A nanobody against a Bacteroidota nucleotidyltransferase domain protein

The surface covered by the binder consisted mainly of one face of a helix and the neighbouring loop at the end of the target chain. The helix mixed charged and nonpolar side chains, and the loop carried isoleucines, a lysine and a tyrosine. The target was a polymerase beta nucleotidyltransferase domain-containing protein from Bacteroidota, possibly only one domain of it, and the binder was a nanobody (VHH).

Target sequence: MTKNNFEKEKLIRYWIDRTIENYLRLIRKKYDGIEKAYLFGSYAKGKSNQDSDIDLALIFKDLDDLERFDIQVQLMLMAAQIDSRIEPHPISINDFNSGNPFVAEIQKTGIEIKYG

Starting nanobody: AVQLQASGGGFVQPGGSLRLSCAASGFTLSSYSAGWFRQAPGKEREFVSAISWTGDYTYYADSVKGRFTISRDNSKNTVYLQMNSLRAEDTATYYCAARPAGILFFTDPSYYDYWGQGTQVTVSS

Residues are numbered sequentially along each chain, without an antibody numbering scheme. The helical part of the site ran from Leu11 to Arg28 and the loop from Ile111 to Gly116, with Leu39 contributed by a strand. All structures and effects on binding were a prediction model's estimates, plausible perhaps, but never measured. Each step altered the running best, which at first was the starting nanobody, a design the model could not place reliably on the target.

Step 1. The substitution W53E, in the binder's CDR2 loop, left the nanobody about as likely to bind, by the model. Neither the indole nor the carboxylate came with a dependable pose, so there were no contacts to compare. The starting design was kept.

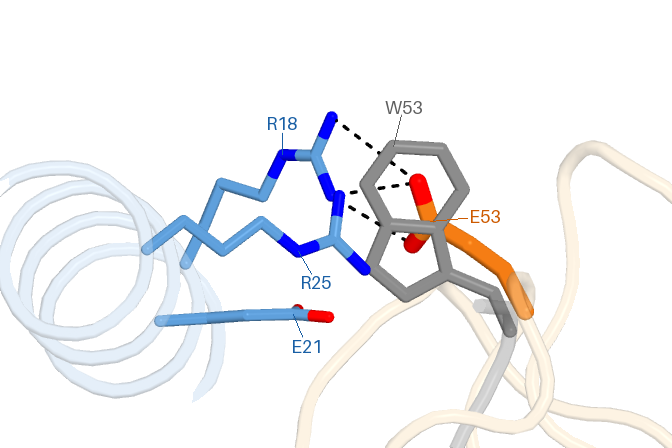
Binder substitution W53E, with the old side chain in gray, the new one in orange, and target Arg18, Glu21 and Arg25 in blue. The close-ups each come from a single predicted structure, whose polar contacts are dashed; some don't hold up in repeat predictions, and the text doesn't count them.

Step 2. Y57L in CDR2 and A101E in CDR3 together made predicted binding less likely. An aromatic ring became a branched aliphatic group and a methyl became an acidic side chain, but with the placement still uncertain, neither could be blamed. Both were dropped.

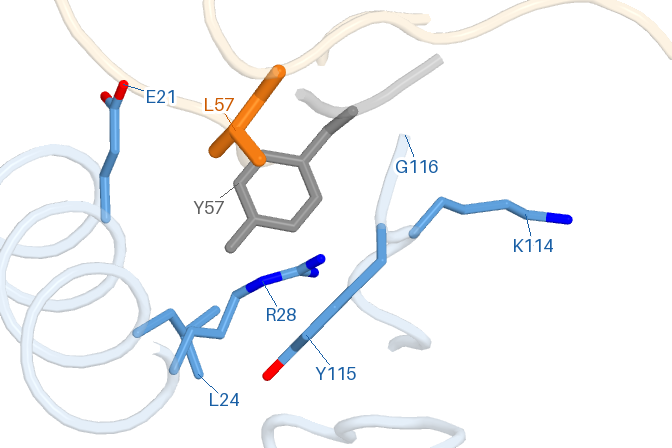
Binder substitution Y57L near target Glu21, Leu24, Arg28 and Tyr115.

Step 3. With L104Y in CDR3, the model judged the nanobody less likely to bind than the running best. The larger, more polar ring may have fitted poorly, although no reliable pose was available to show it. Leucine stayed.

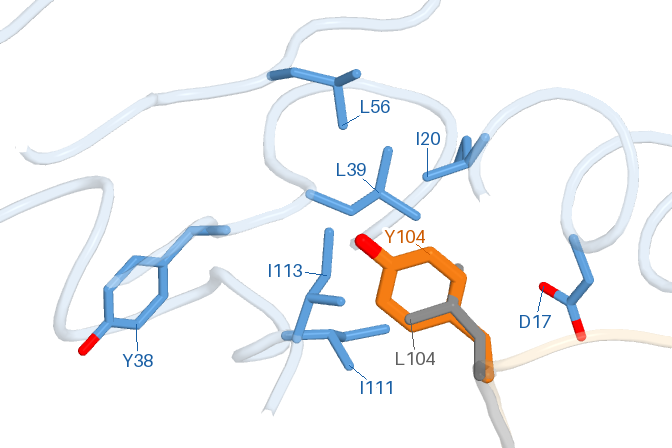
Binder substitution L104Y near target Asp17, Ile20, Leu39, Ile111 and Ile113.

Step 4. The combination of W53M, G102D and I103F lowered the computed likelihood of binding and was set aside. It gave CDR3 more bulk, a negative charge and less backbone freedom, but the complex remained too uncertain to explain the result.

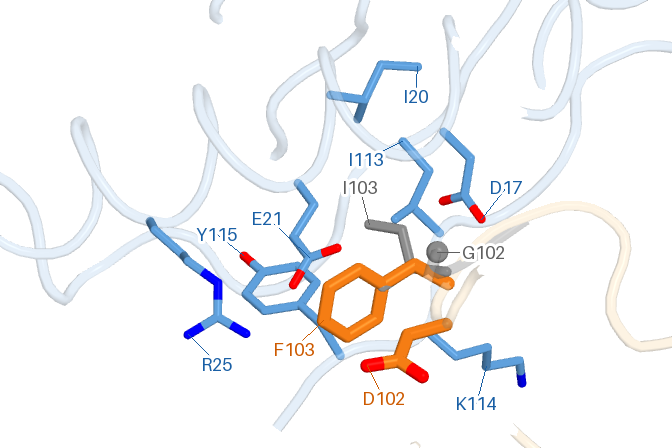
Binder substitutions I103F and G102D near target Asp17, Ile20, Glu21 and Ile113.

Step 5. Y57F and F105Y made the nanobody far more likely to bind, by the model, and this design became the running best. A well-defined pose appeared. Binder Phe57 lay against target Glu21, Leu24, Arg25, Arg28 and Tyr115, between helix and loop, while binder Tyr105 rested on target Ile111. Glutamate and arginine have hydrocarbon stems that can help line a site for a phenyl ring, and a hydroxyl there may have been costly to bury. The substitutions came together, however, so this step could credit neither alone.

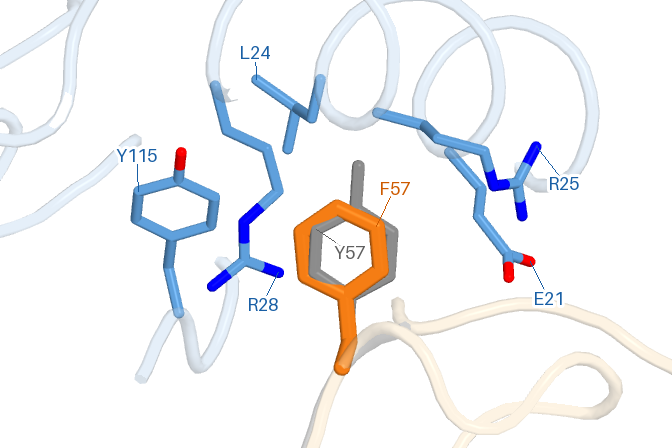
Binder substitution Y57F, with the designs superimposed, among target Glu21, Leu24, Arg25, Arg28 and Tyr115.

Step 6. P100R in CDR3 made no clear difference to the modelled chance of binding, and the running best stood. Arginine leaned on target Tyr14 as proline had, suggesting that either residue could supply the surface this ring needed.

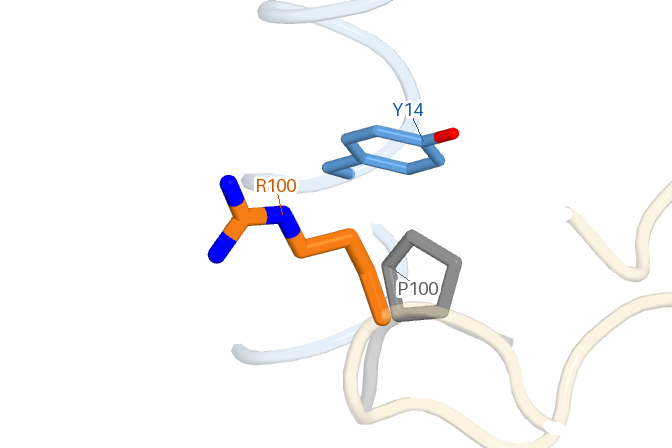
Binder substitution P100R beside target Tyr14.

Step 7. After Y105P, binding was predicted to be far less likely, and the variant was discarded. Tyrosine had covered target Ile111, whereas with proline the whole pose became uncertain. Proline removes the aromatic surface and restricts the backbone, either of which could have unsettled CDR3.

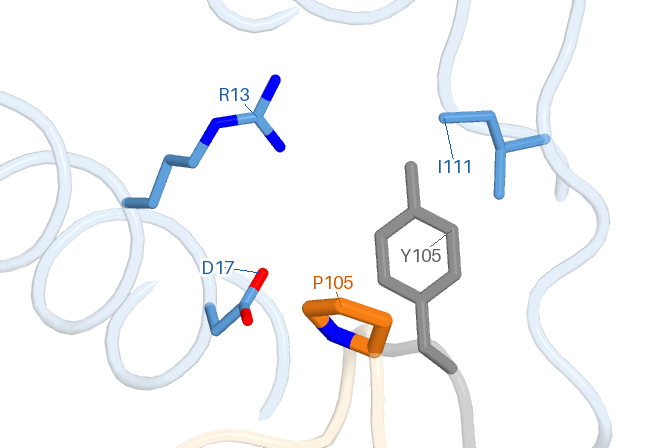
Binder substitution Y105P near target Arg13, Asp17 and Ile111.

Step 8. A101V with Y105R was less likely to bind, by the model, and was not kept. Binder Ala101 had only grazed target Arg18 and Glu21, while valine pressed against Arg18. Binder Arg105 still reached target Ile111, and binder Tyr59 now met target Tyr115. However, binder Arg99 came close to target Arg13, so repulsion between positive charges may have outweighed the added packing.

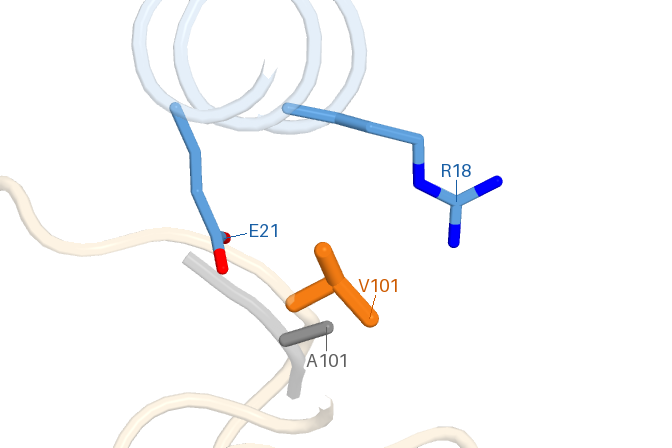
Binder substitution A101V beside target Arg18 and Glu21.

Step 9. Introducing W53E, D56R and F57Y into CDR2 made modelled binding far less likely, and none was retained. Binder Trp53 had hydrogen-bonded to target Glu21, and binder Asp56 had formed a salt bridge with target Arg25 and a backbone hydrogen bond to Arg28. The variant had no settled pose. Placing an acid near a glutamate and a base near arginines probably created repulsion, while the restored hydroxyl may have disturbed the packing of binder Phe57. These effects could not be separated.

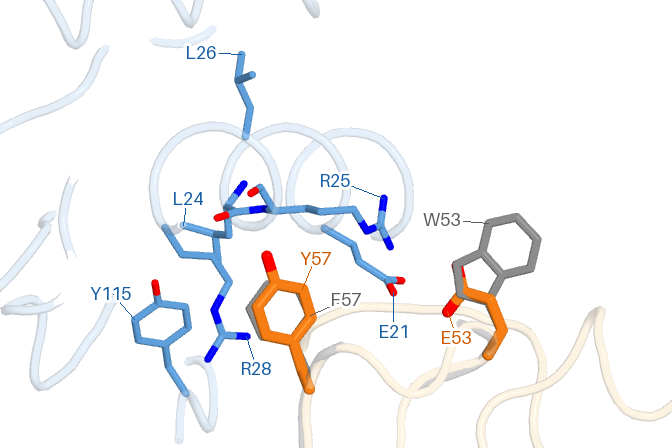
Binder substitutions F57Y and W53E, with the designs superimposed, near target Glu21, Leu24, Arg25, Arg28 and Tyr115.

Step 10. W53K and T107Y sharply reduced the predicted likelihood of binding, leaving the running best unchanged. Binder Trp53 had bonded to target Glu21 and binder Thr107 had just brushed target Lys114, but the variant could not be placed with confidence. Charge matching alone would have favored lysine near Glu21. Nearby target Arg25 may have opposed it, or the tyrosine may have been too large.

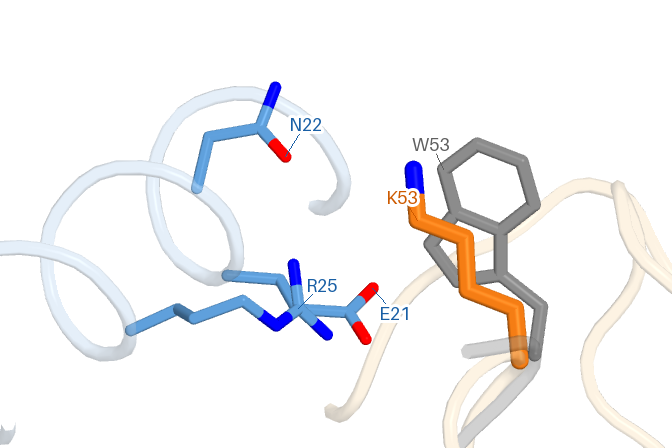
Binder substitution W53K near target Glu21, Asn22 and Arg25.

Step 11. F106W in CDR3 gave a design more likely to bind, by the model, and was carried forward. Phenylalanine had simply rested against target Lys114. Tryptophan hydrogen-bonded to that residue's backbone and lay against target Tyr115, a gain plausibly due to the indole offering an NH donor as well as an aromatic face. Elsewhere, binder Tyr59 gained contact with target Tyr115, and binder Ser52 lost its hydrogen bond to target Glu21.

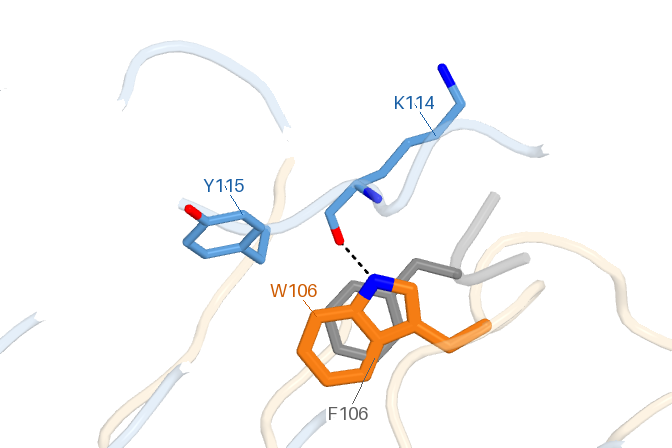
Binder substitution F106W beside target Lys114 and Tyr115.

Step 12. The pair T107W and D113Q left the nanobody far less likely to bind in the prediction, and was rejected. The old contacts were slight, binder Thr107 with target Lys114 and binder Asp113 with target Lys10 and Tyr14, and did not explain why the pose was lost. As in step 10, a large ring at binder position 107 was a suspect, but it was not tested alone.

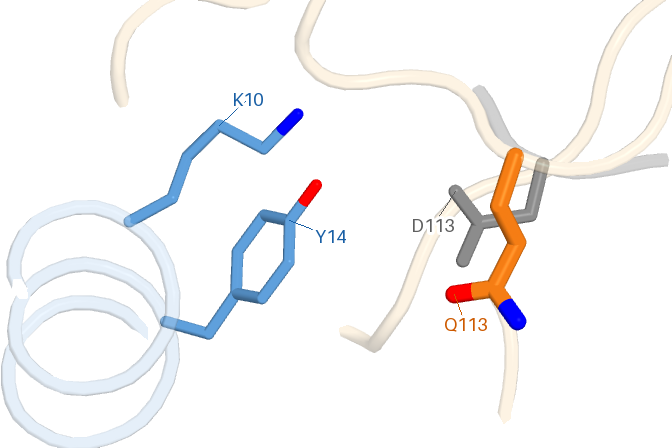
Binder substitution D113Q near target Lys10 and Tyr14.

Step 13. W53S, P100R and Y105F together raised the computed likelihood of binding and entered the running best. Binder Ser53 gave up the hydrogen bond to target Glu21 and made no lasting contact. Binder Arg100 and Phe105 kept the packing on target Tyr14 and Ile111, respectively. These contacts did not reveal the source of the gain, and P100R alone had been neutral earlier. They did suggest that the indole at 53 and the hydroxyl at 105 were dispensable in this design.

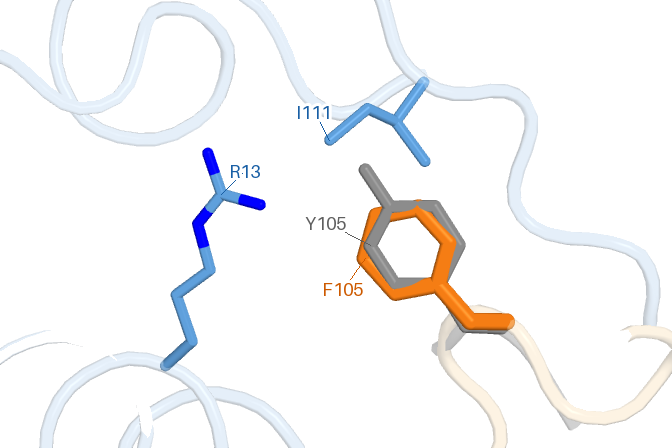
Binder substitution Y105F near target Arg13 and Ile111.

Step 14. I103V in CDR3 made binding far less likely, by the model, so isoleucine stayed. Valine preserved the backbone hydrogen bond to target Asp17 and the packing against target Glu21 and Ile113. Farther off, binder Thr58 and Trp106 lost their hydrogen bonds to the backbone of target Gly116 and Lys114, and binder Ala101 left target Arg18. Binder Ser110 and Tyr111 gained contact with target Lys10. Removing one methylene group seemed to have shifted the nanobody and loosened its hold on the terminal loop.

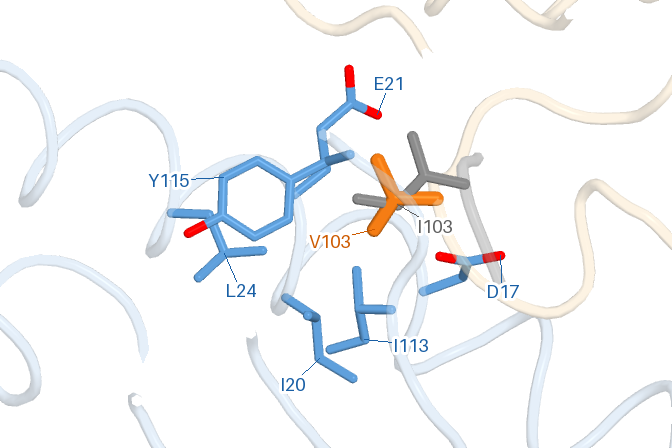
Binder substitution I103V among target Asp17, Ile20, Glu21, Leu24, Ile113 and Tyr115.

Step 15. With S52F in CDR2, the modelled chance of binding fell steeply, and the variant was dropped. Serine had lightly touched target Glu21, while phenylalanine left no trustworthy pose. There was probably too little room for a ring so near the helix.

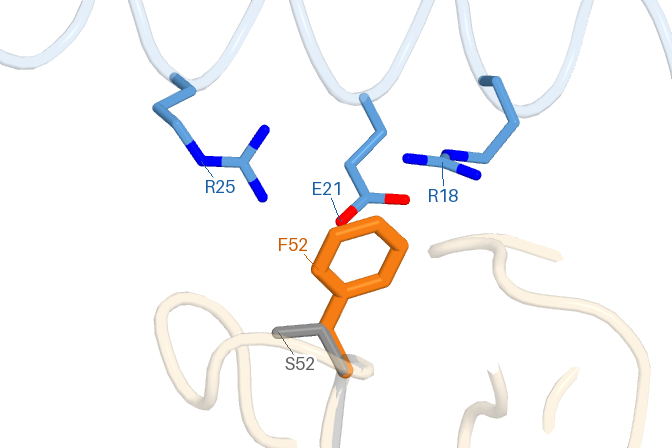
Binder substitution S52F, with the designs superimposed, near target Arg18, Glu21 and Arg25.

Step 16. The F57W variant was predicted to be far less likely to bind and was not adopted. Tryptophan touched the same target residues as phenylalanine, namely Glu21, Leu24, Arg25, Arg28 and Tyr115, so the contacts alone did not explain the loss. The larger indole may have matched the shape of the site less well.

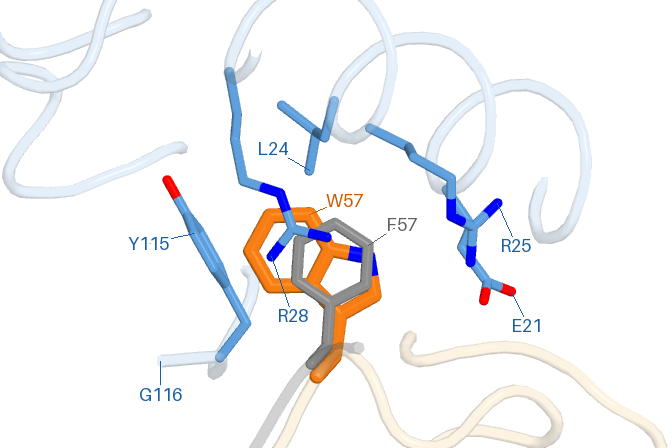
Binder substitution F57W among target Glu21, Leu24, Arg25, Arg28 and Tyr115.

The best design overall came from step 13. It differed from the start by W53S, Y57F, P100R and F106W, position 105 having returned to phenylalanine. By the model, it was far more likely to bind than the starting nanobody, and its interface was predicted with confidence.

Final nanobody: AVQLQASGGGFVQPGGSLRLSCAASGFTLSSYSAGWFRQAPGKEREFVSAISSTGDFTYYADSVKGRFTISRDNSKNTVYLQMNSLRAEDTATYYCAARRAGILFWTDPSYYDYWGQGTQVTVSS

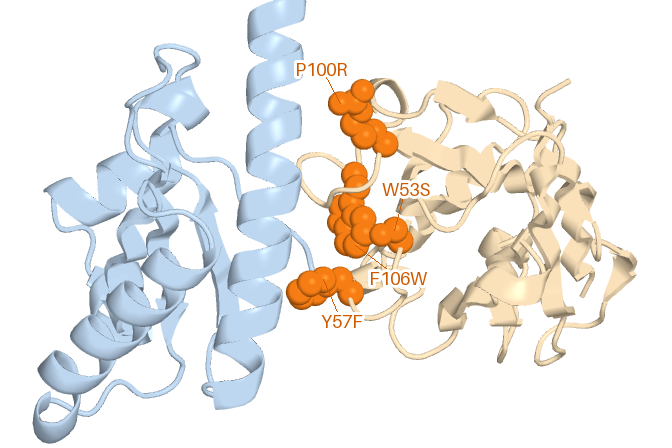
The final complex, with the target in pale blue, the binder in pale orange, and side chains that differ from the start as orange spheres.

In CDR2, the predictions favored phenylalanine at binder position 57, set between the target helix and Tyr115. Around it, binder Asp56 formed salt bridges with target Arg25 and Arg28 despite lying near Glu21, and binder Thr54 hydrogen-bonded to Arg25. Binder Thr58 paired backbone to backbone with target Gly116, and binder Tyr59 covered target Lys114 and Tyr115. Small serines served at binder positions 52 and 53.

In CDR3, the predictions favored aliphatic Ile103 and Leu104, which made backbone hydrogen bonds to target Asp17 and packed against target Ile113. Binder Arg99 supplied a positive partner for Asp17, while binder Arg100 and Ala101 rested on target Tyr14 and Arg18. An aromatic ring suited binder position 105, over target Ile111, and tryptophan suited 106, where it could bond to the loop backbone.

The model disfavored phenylalanine at binder position 52, tryptophan at 57, valine at 103, tyrosine at 104 and proline at 105, each tested alone. Combined substitutions argued more tentatively against large rings at 107 and positive charges at 56 or 105. Overall, the predictions favored a binder that held the helix and the terminal loop together, with closely sized nonpolar side chains flanked by complementary charges and backbone hydrogen bonds.